The target is a DUF7718 family protein from Halorussus, possibly just one domain of it.

Target sequence: MPTFNYRYGVGSYRAKEYQIGVRAEPEVYDRESFAVVLFYTRSNGEYVEVAKIDDSEHEEGTVHFDRYYRADGANRKDFDVDVDSLFEAEDLVKDNWRRYARLYEENHEGQD

Starting antibody Fv, with heavy (H:) and light (L:) chains each numbered sequentially: VH: EVQLVESGGGLVQPGGSLRLSCAASGFSISKFNLTWVRQAPGKGLEWVSVIKRKGSTNYADSVKGRFTISRHNSKNTLFLQMNSLRAEDTAVYYCARSFAVSRMDVWGQGTTVTVSS VL: DIQMTQSPSSLSASVGDRVTITCRASQSIGELLNWYQQKPGKAPKLLIFAASTLETGAPSRFSGSGSGTDFTLTISSLQPEDFATYYCQQGYDDSSLTFGQGTKLEIK

Modelled complex:
Amino acid sequence: MPTFNYRYGVGSYRAKEYQIGVRAEPEVYDRESFAVVLFYTRSNGEYVEVAKIDDSEHEEGTVHFDRYYRADGANRKDFDVDVDSLFEAEDLVKDNWRRYARLYEENHEGQD
Amino acid sequence: EVQLVESGGGLVQPGGSLRLSCAASGFSISKFNLTWVRQAPGKGLEWVSVIKRKGSTNYADSVKGRFTISRHNSKNTLFLQMNSLRAEDTAVYYCARSFAVSRMDVWGQGTTVTVSS
Amino acid sequence: DIQMTQSPSSLSASVGDRVTITCRASQSIGELLNWYQQKPGKAPKLLIFAASTLETGAPSRFSGSGSGTDFTLTISSLQPEDFATYYCQQGYDDSSLTFGQGTKLEIK
């Protein structure tokens, strides 16, 4: 599990406890980079990322959304995200966490 | 350096109107949700209204239809238009910026509204 | 609306005491709960957000815990400057930002 500046539980879906983690370097209020991650931990300790927005540089752009809840999401980065800041990214993930959890379960059911 | 300053409070008769202003400095209000919270004398905090970054608004049931939240991004200022005021609207009115988990990390000092006949 | 109920409504404690204040939500809100301190004549000040994350600049003697419906604010060793009223506020529904009724902490 990566190190977060802070993390918090958003709720439970199908017996899994979903959390949002926020990373900002060097810190939240004076940052050069950020990531916002929706995740849960399996009973065996395995860390599972369901969705992530971060601003690491890529050929297509800087801010991108990793939609791991899609069936092909581990191999795809979307650069059409309309967020300009960490706080916008955190709100987007928080507002949609249950939908992302549901889609992840539907698209990855039986792969465990 | 980040600051919010309310103004426009005062004494008004029931049925009257008042417009509160909240001037921000040290940050752009366009990047945050903005919130009004009030506190009647000797009472607790009561949320009044929020205007979100994308422009949607929500109101407490006690003020719906009477109060209108708005903002002017180029003036970096939040407003609360209060119409059809009632005695129970008497309070100190705070503005605050808010964002993820609706945490309010910066508050103004408050402006007092007194509604009495 | 999500109703927030604080307990107790008031308490008195001595400097150095461990103090505990609780907050209960009318439905599960995950860890989406914030705590504020308000001193007489002053605006509220954010202490803790997301149940347990201490806000920048808040004293380390403050801590928060809980998830779902039951939450606790703890002061590990009460200081004279901690005389204030404390409020919880749910962050689950950002279209209705309800507060608890407050807990007044008086220093003996």

The structures and binding effects that follow, however plausible, are computed rather than measured.

The first variant makes the replacement H:V101I in CDR-H3, where valine rests against Tyr8 on a target strand. In our computational screen, it is predicted to strengthen binding, and it becomes the incumbent. Isoleucine keeps the Tyr8 contact, while H:Arg53 switches its salt bridge from target Asp91 to Asp84. The extra carbon probably fills the space beside the aromatic ring a little better.

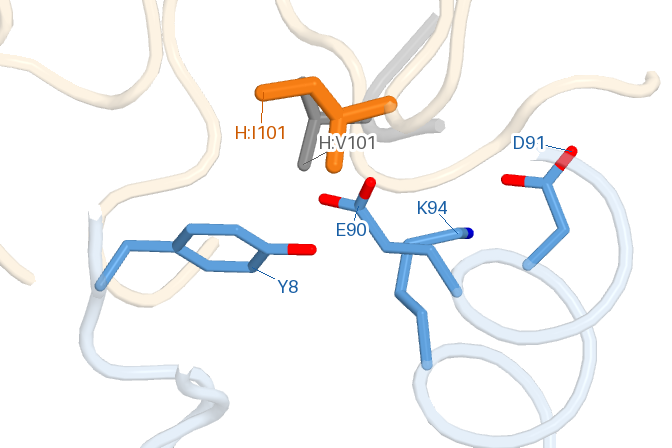
H:V101I beside target Tyr8, Glu90, Asp91 and Lys94, with the old side chain gray, the new one orange and target residues blue. Throughout, dashed lines are the polar contacts of just the one model drawn; a bond that most other predictions lack is treated as absent in the text.

H:I101Y puts an aromatic ring in place of that same isoleucine against Tyr8. In silico, affinity falls far below the incumbent's. Tyrosine still reaches Tyr8, but L:Leu32 loses touch with target Lys94, and the bridge from H:Arg53 to Asp84 goes. The site seems to suit a compact aliphatic group, with a large polar-tipped ring disturbing its neighbors.

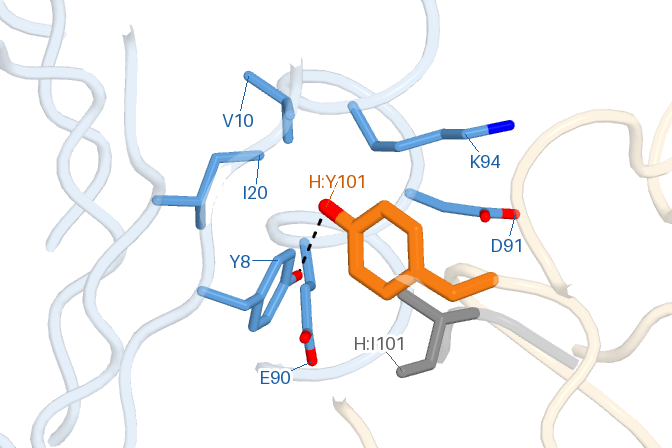
H:I101Y with target Tyr8, Val10, Ile20, Glu90, Asp91 and Lys94.

H:N33F + L:L32Y changes a CDR-H1 asparagine that grazes target Asp91 and a CDR-L1 leucine that lies against Tyr8 and Lys94. The prediction marks this variant as strongly affinity-lowering. The binder shifts on the target: the phenylalanine finds no lasting partner, and the tyrosine only brushes Gly9, Val10 and Lys94. Either ring could be too bulky for the original fit.

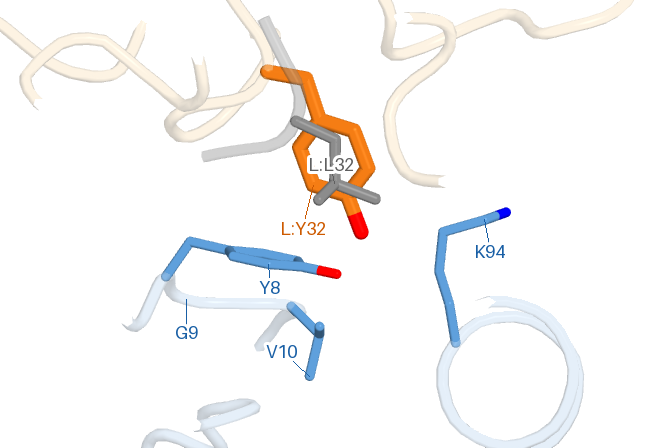
L:L32Y with target Tyr8, Gly9, Val10 and Lys94.

In H:R53Y + L:E31W, the outgoing CDR-H2 arginine forms salt bridges with target Asp84 and Glu88. The CDR-L1 glutamate lies along Tyr8 and Gly9 and pairs with Gly9 through backbone hydrogen bonding. Our screen predicts weaker binding. H:Tyr53 meets Phe87 and Glu88 and hydrogen-bonds to Asp91, but it cannot offer this acidic patch a positive charge. L:Trp31 touches Gly9 without the hydrogen bonds. Either loss could explain the decline.

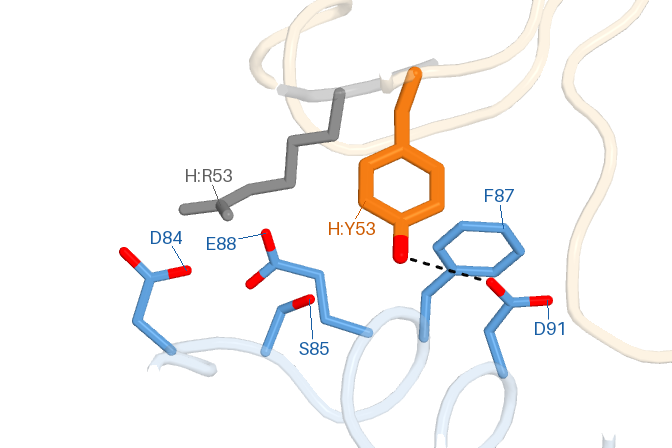
H:R53Y with target Asp84, Ser85, Phe87, Glu88 and Asp91.

L:E31H + L:Y92E replaces the same glutamate, together with a CDR-L3 tyrosine that hydrogen-bonds to target Arg98 and, through its backbone, to Lys94. Computed affinity declines relative to the incumbent. Histidine only skims Tyr8 and Gly9, and the new glutamate makes no salt bridge despite the basic residues nearby. Both positions give up their hydrogen bonds, which is the likely cost.

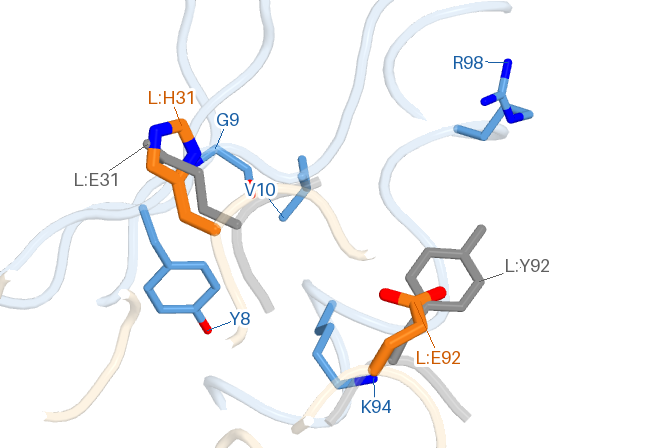
L:E31H + L:Y92E with target Tyr8, Gly9, Val10, Lys94 and Arg98.

H:K54R + L:E31S alters a CDR-H2 lysine that bridges to target Asp82 and Glu88, along with the glutamate paired with Gly9. The model classes the variant as affinity-lowering. Serine preserves the Gly9 hydrogen bonds and the Tyr8 contact. H:Arg54, however, holds on to nothing, and neighboring H:Arg53 loses its bridges to Asp84 and Glu88. That casts suspicion on the heavy-chain replacement, although it is not tested alone. Keeping a charge does not guarantee keeping its salt bridges.

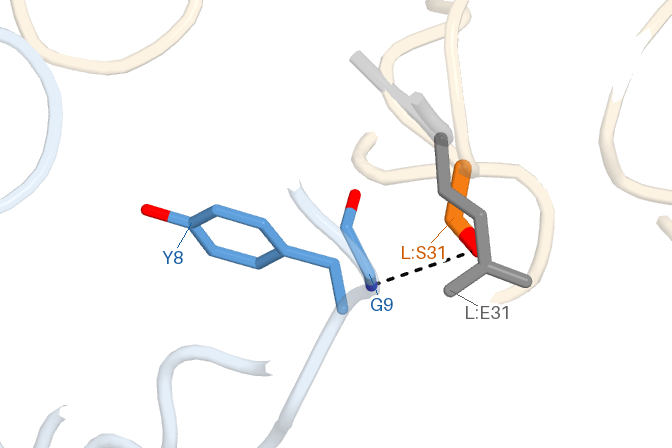
L:E31S with target Tyr8 and Gly9.

H:R97Y + L:A50S changes an arginine at the base of CDR-H3, in marginal contact with target Tyr29, and a CDR-L2 alanine set against Tyr8. The screen predicts much weaker binding. The model cannot place this variant reliably on the target, so there are no new contacts to interpret. The arginine may support the loop's shape, or a hydroxyl may be unwelcome beside Tyr8, but both ideas are conjecture.

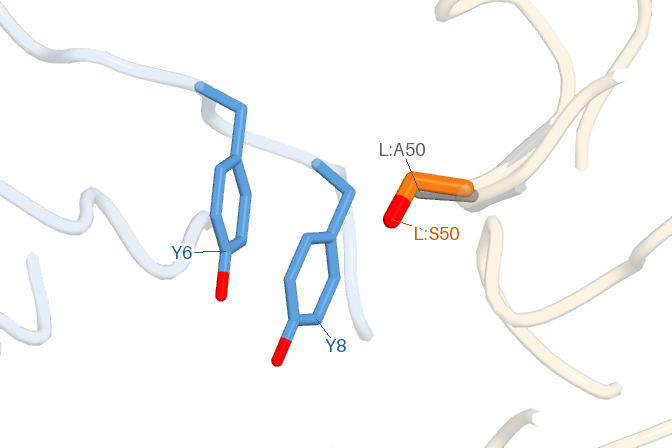
L:A50S near target Tyr6 and Tyr8, with the variant laid onto the earlier design's pose.

H:A100P + L:L32M replaces a CDR-H3 alanine that touches target Glu90 and the leucine against Tyr8 and Lys94. In silico, affinity improves, and the pair is carried forward in the new incumbent. Proline spreads across Phe87, Glu90 and Asp91 on the target helix. Methionine keeps the leucine's partners and adds Val10, while L:Asp94 gains a salt bridge to target Lys94. A stiffer loop and a flexible nonpolar side chain could both help, and this variant cannot separate them.

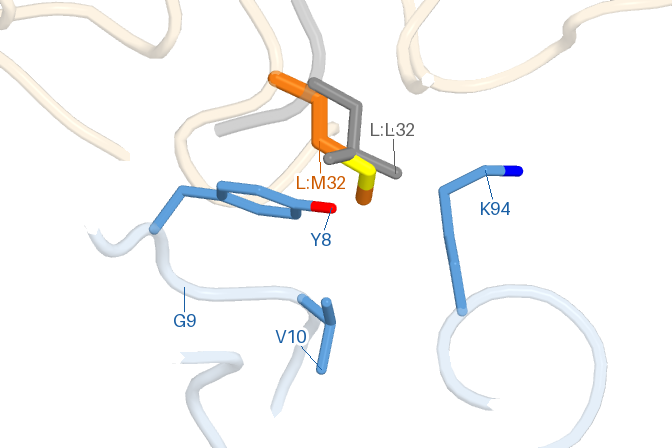
L:L32M with target Tyr8, Gly9, Val10 and Lys94.

L:G30D + L:D94E changes a CDR-L1 glycine at the fringe of target Gly9 and Val10, plus the CDR-L3 aspartate that bridges to Lys94 while sitting near the like charges of Asp91 and Asp95. The prediction labels it affinity-lowering. L:Glu94 keeps both the bridge and the acidic neighbors, and L:Asp30 makes only glancing contact. Next door, L:Glu31 loses its packing against Tyr8 and Gly9 and its backbone-to-backbone bond. The glycine may permit a loop shape that this pairing needs.

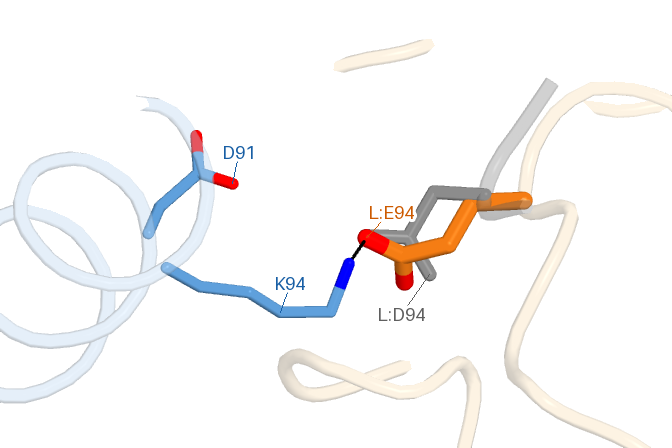
L:D94E with target Asp91 and Lys94.

H:F99Y + L:I29V involves a CDR-H3 phenylalanine nestled against target Tyr29 and Phe87, and a CDR-L1 isoleucine that just reaches Gly9. Our screen predicts that it weakens binding. Tyrosine keeps both aromatic partners, and valine has no persistent contact with the target. Such small contact changes do not explain the decline.

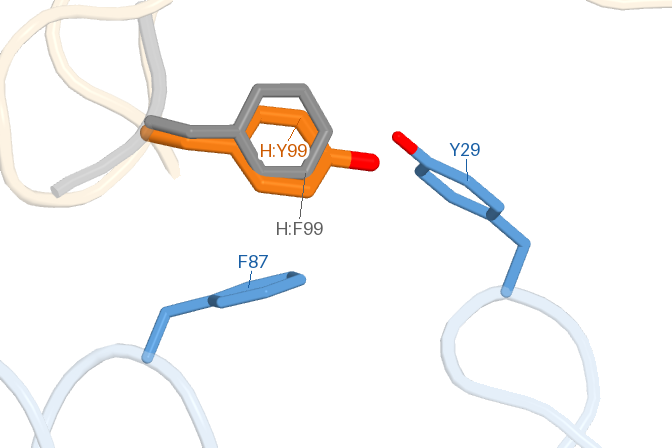
H:F99Y with target Tyr29 and Phe87.

H:F99P + L:Y92L replaces that phenylalanine again, along with the CDR-L3 tyrosine, which in the incumbent only grazes target Val10 and Lys94. Modelled affinity improves, and this variant takes over with both replacements. Proline still meets Tyr29 and Phe87, and H:Phe32 now settles against them too. L:Leu92 restores a backbone hydrogen bond to Lys94, though the salt bridge from L:Asp94 disappears. The smaller proline may make room for H:Phe32 while stiffening CDR-H3, but the leucine could also account for the gain.

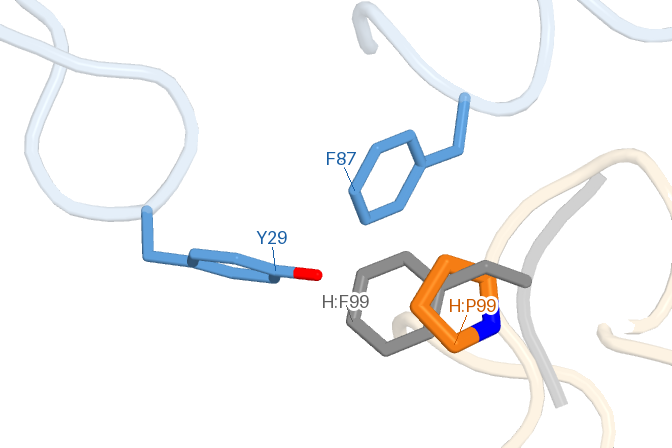
H:F99P with target Tyr29 and Phe87.

H:I101A + L:A50R changes two residues that both lean on target Tyr8. Computationally, the variant is rated strongly affinity-lowering. No dependable binding arrangement emerges. Alanine may leave a gap at one position, and arginine may force bulk and charge into the other. Both fit the idea that the space around Tyr8 is sensitive to size, but neither is isolated.

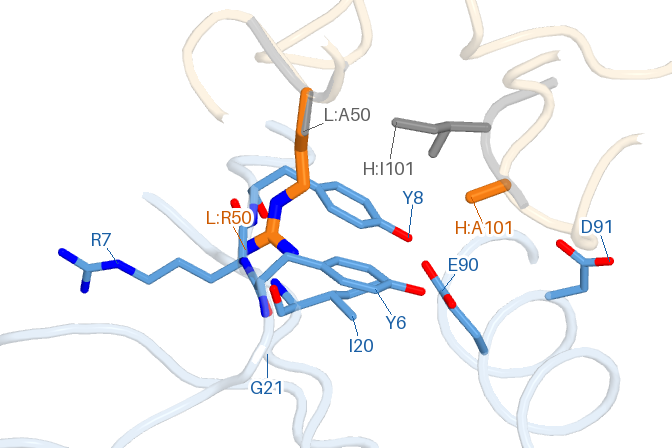
H:I101A + L:A50R laid onto the earlier design's pose, with target Tyr6, Tyr8, Ile20, Glu90 and Asp91.

H:F32Y + H:D105E modifies the CDR-H1 phenylalanine against target Tyr29 and Phe87, and a CDR-H3 aspartate hydrogen-bonded to Tyr29. The screen predicts essentially unchanged binding, so the incumbent stays. Tyrosine retains both ring contacts. Glutamate rests against Tyr29 without the hydrogen bond, and H:Arg103 forms one instead, which may offset the loss.

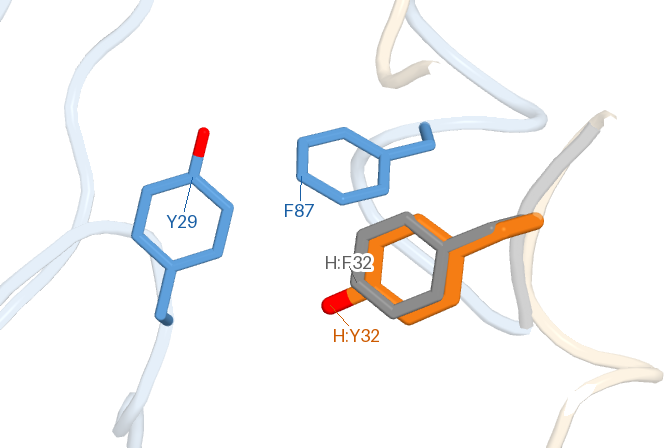
H:F32Y with target Tyr29 and Phe87.

L:M32R on its own replaces the methionine that spans target Tyr8, Val10 and Lys94. In silico, affinity drops far below the incumbent's. Arginine keeps Tyr8 and hydrogen-bonds to the Gly9 backbone, but gives up Val10 and Lys94. Across the interface, H:Phe32 loses Tyr29 and H:Arg53 loses Phe87. A positive charge is probably a poor match for a largely nonpolar site bordered by lysine, and the new hydrogen bond does not compensate.

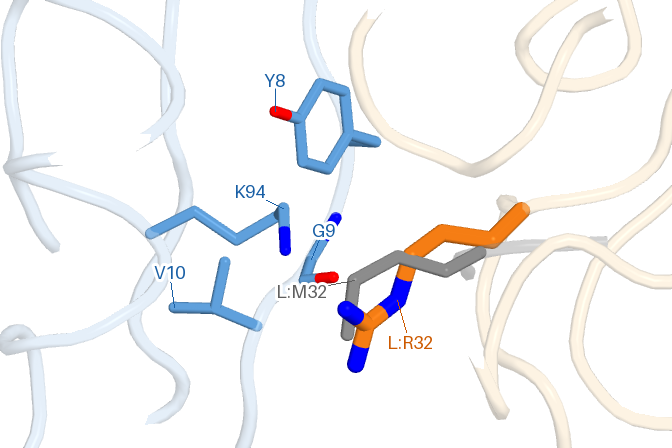
L:M32R with target Tyr8, Gly9, Val10 and Lys94.

H:P100A + H:S102A reverts the proline against target Phe87, Glu90 and Asp91, and trims a CDR-H3 serine with no regular target partner. The prediction marks it as affinity-preserving, and the incumbent is retained. H:Ala100 keeps Phe87 and Glu90, H:Ala102 stays out of contact, and H:Lys54 gains bridges to Asp84 and Glu88. Proline at position 100 therefore looks dispensable in this background, unless the second replacement masks a cost.

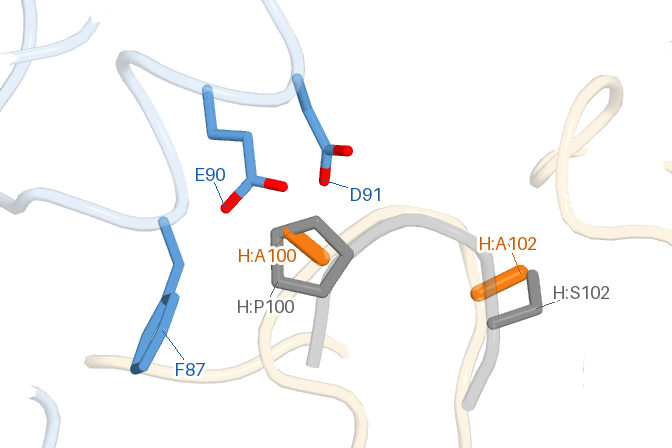
H:P100A + H:S102A with target Phe87, Glu90 and Asp91.

The best design overall carries H:F99P + H:A100P + H:V101I + L:L32M + L:Y92L. It is predicted to bind far better than the start, with a confidently modelled interface.

Final sequence: VH: EVQLVESGGGLVQPGGSLRLSCAASGFSISKFNLTWVRQAPGKGLEWVSVIKRKGSTNYADSVKGRFTISRHNSKNTLFLQMNSLRAEDTAVYYCARSPPISRMDVWGQGTTVTVSS VL: DIQMTQSPSSLSASVGDRVTITCRASQSIGEMLNWYQQKPGKAPKLLIFAASTLETGAPSRFSGSGSGTDFTLTISSLQPEDFATYYCQQGLDDSSLTFGQGTKLEIK

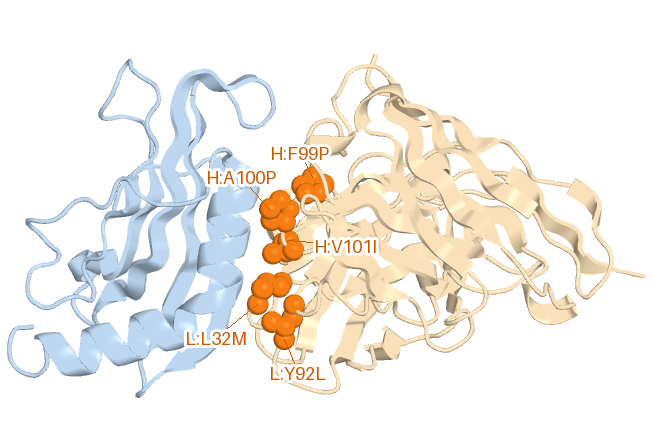
The final complex, with the target pale blue, the binder pale orange and side chains that differ from the start as orange spheres.

Around target Tyr8, the predictions favor nonpolar side chains of well-matched size: isoleucine at H:101, methionine at L:32 reaching toward Val10 and Lys94, and alanine at L:50. The clearest things to avoid, each tested alone, are tyrosine at H:101 and arginine at L:32. They also favor keeping the backbone pairing between L:31 and target Gly9, along with the adjacent L:Gly30. Nearby, L:Phe49 and H:Arg103 hold target Tyr6.

Against target Tyr29 and Phe87, the preferred arrangement is an aromatic ring at H:32, proline at H:99 and proline or alanine at H:100, with a hydrogen bond to Tyr29 from CDR-H3. The acidic stretch from Asp82 to Asp91 is best served by H:Arg53 and H:Lys54, whose salt-bridge partners vary between models, and target Lys94 by a backbone hydrogen bond from L:Leu92. Most of these preferences come from paired replacements and are correspondingly tentative. Overall, the predictions favor snug nonpolar packing with the backbone bonds and basic CDR-H2 residues intact, and disfavor adding large rings or charges around Tyr8.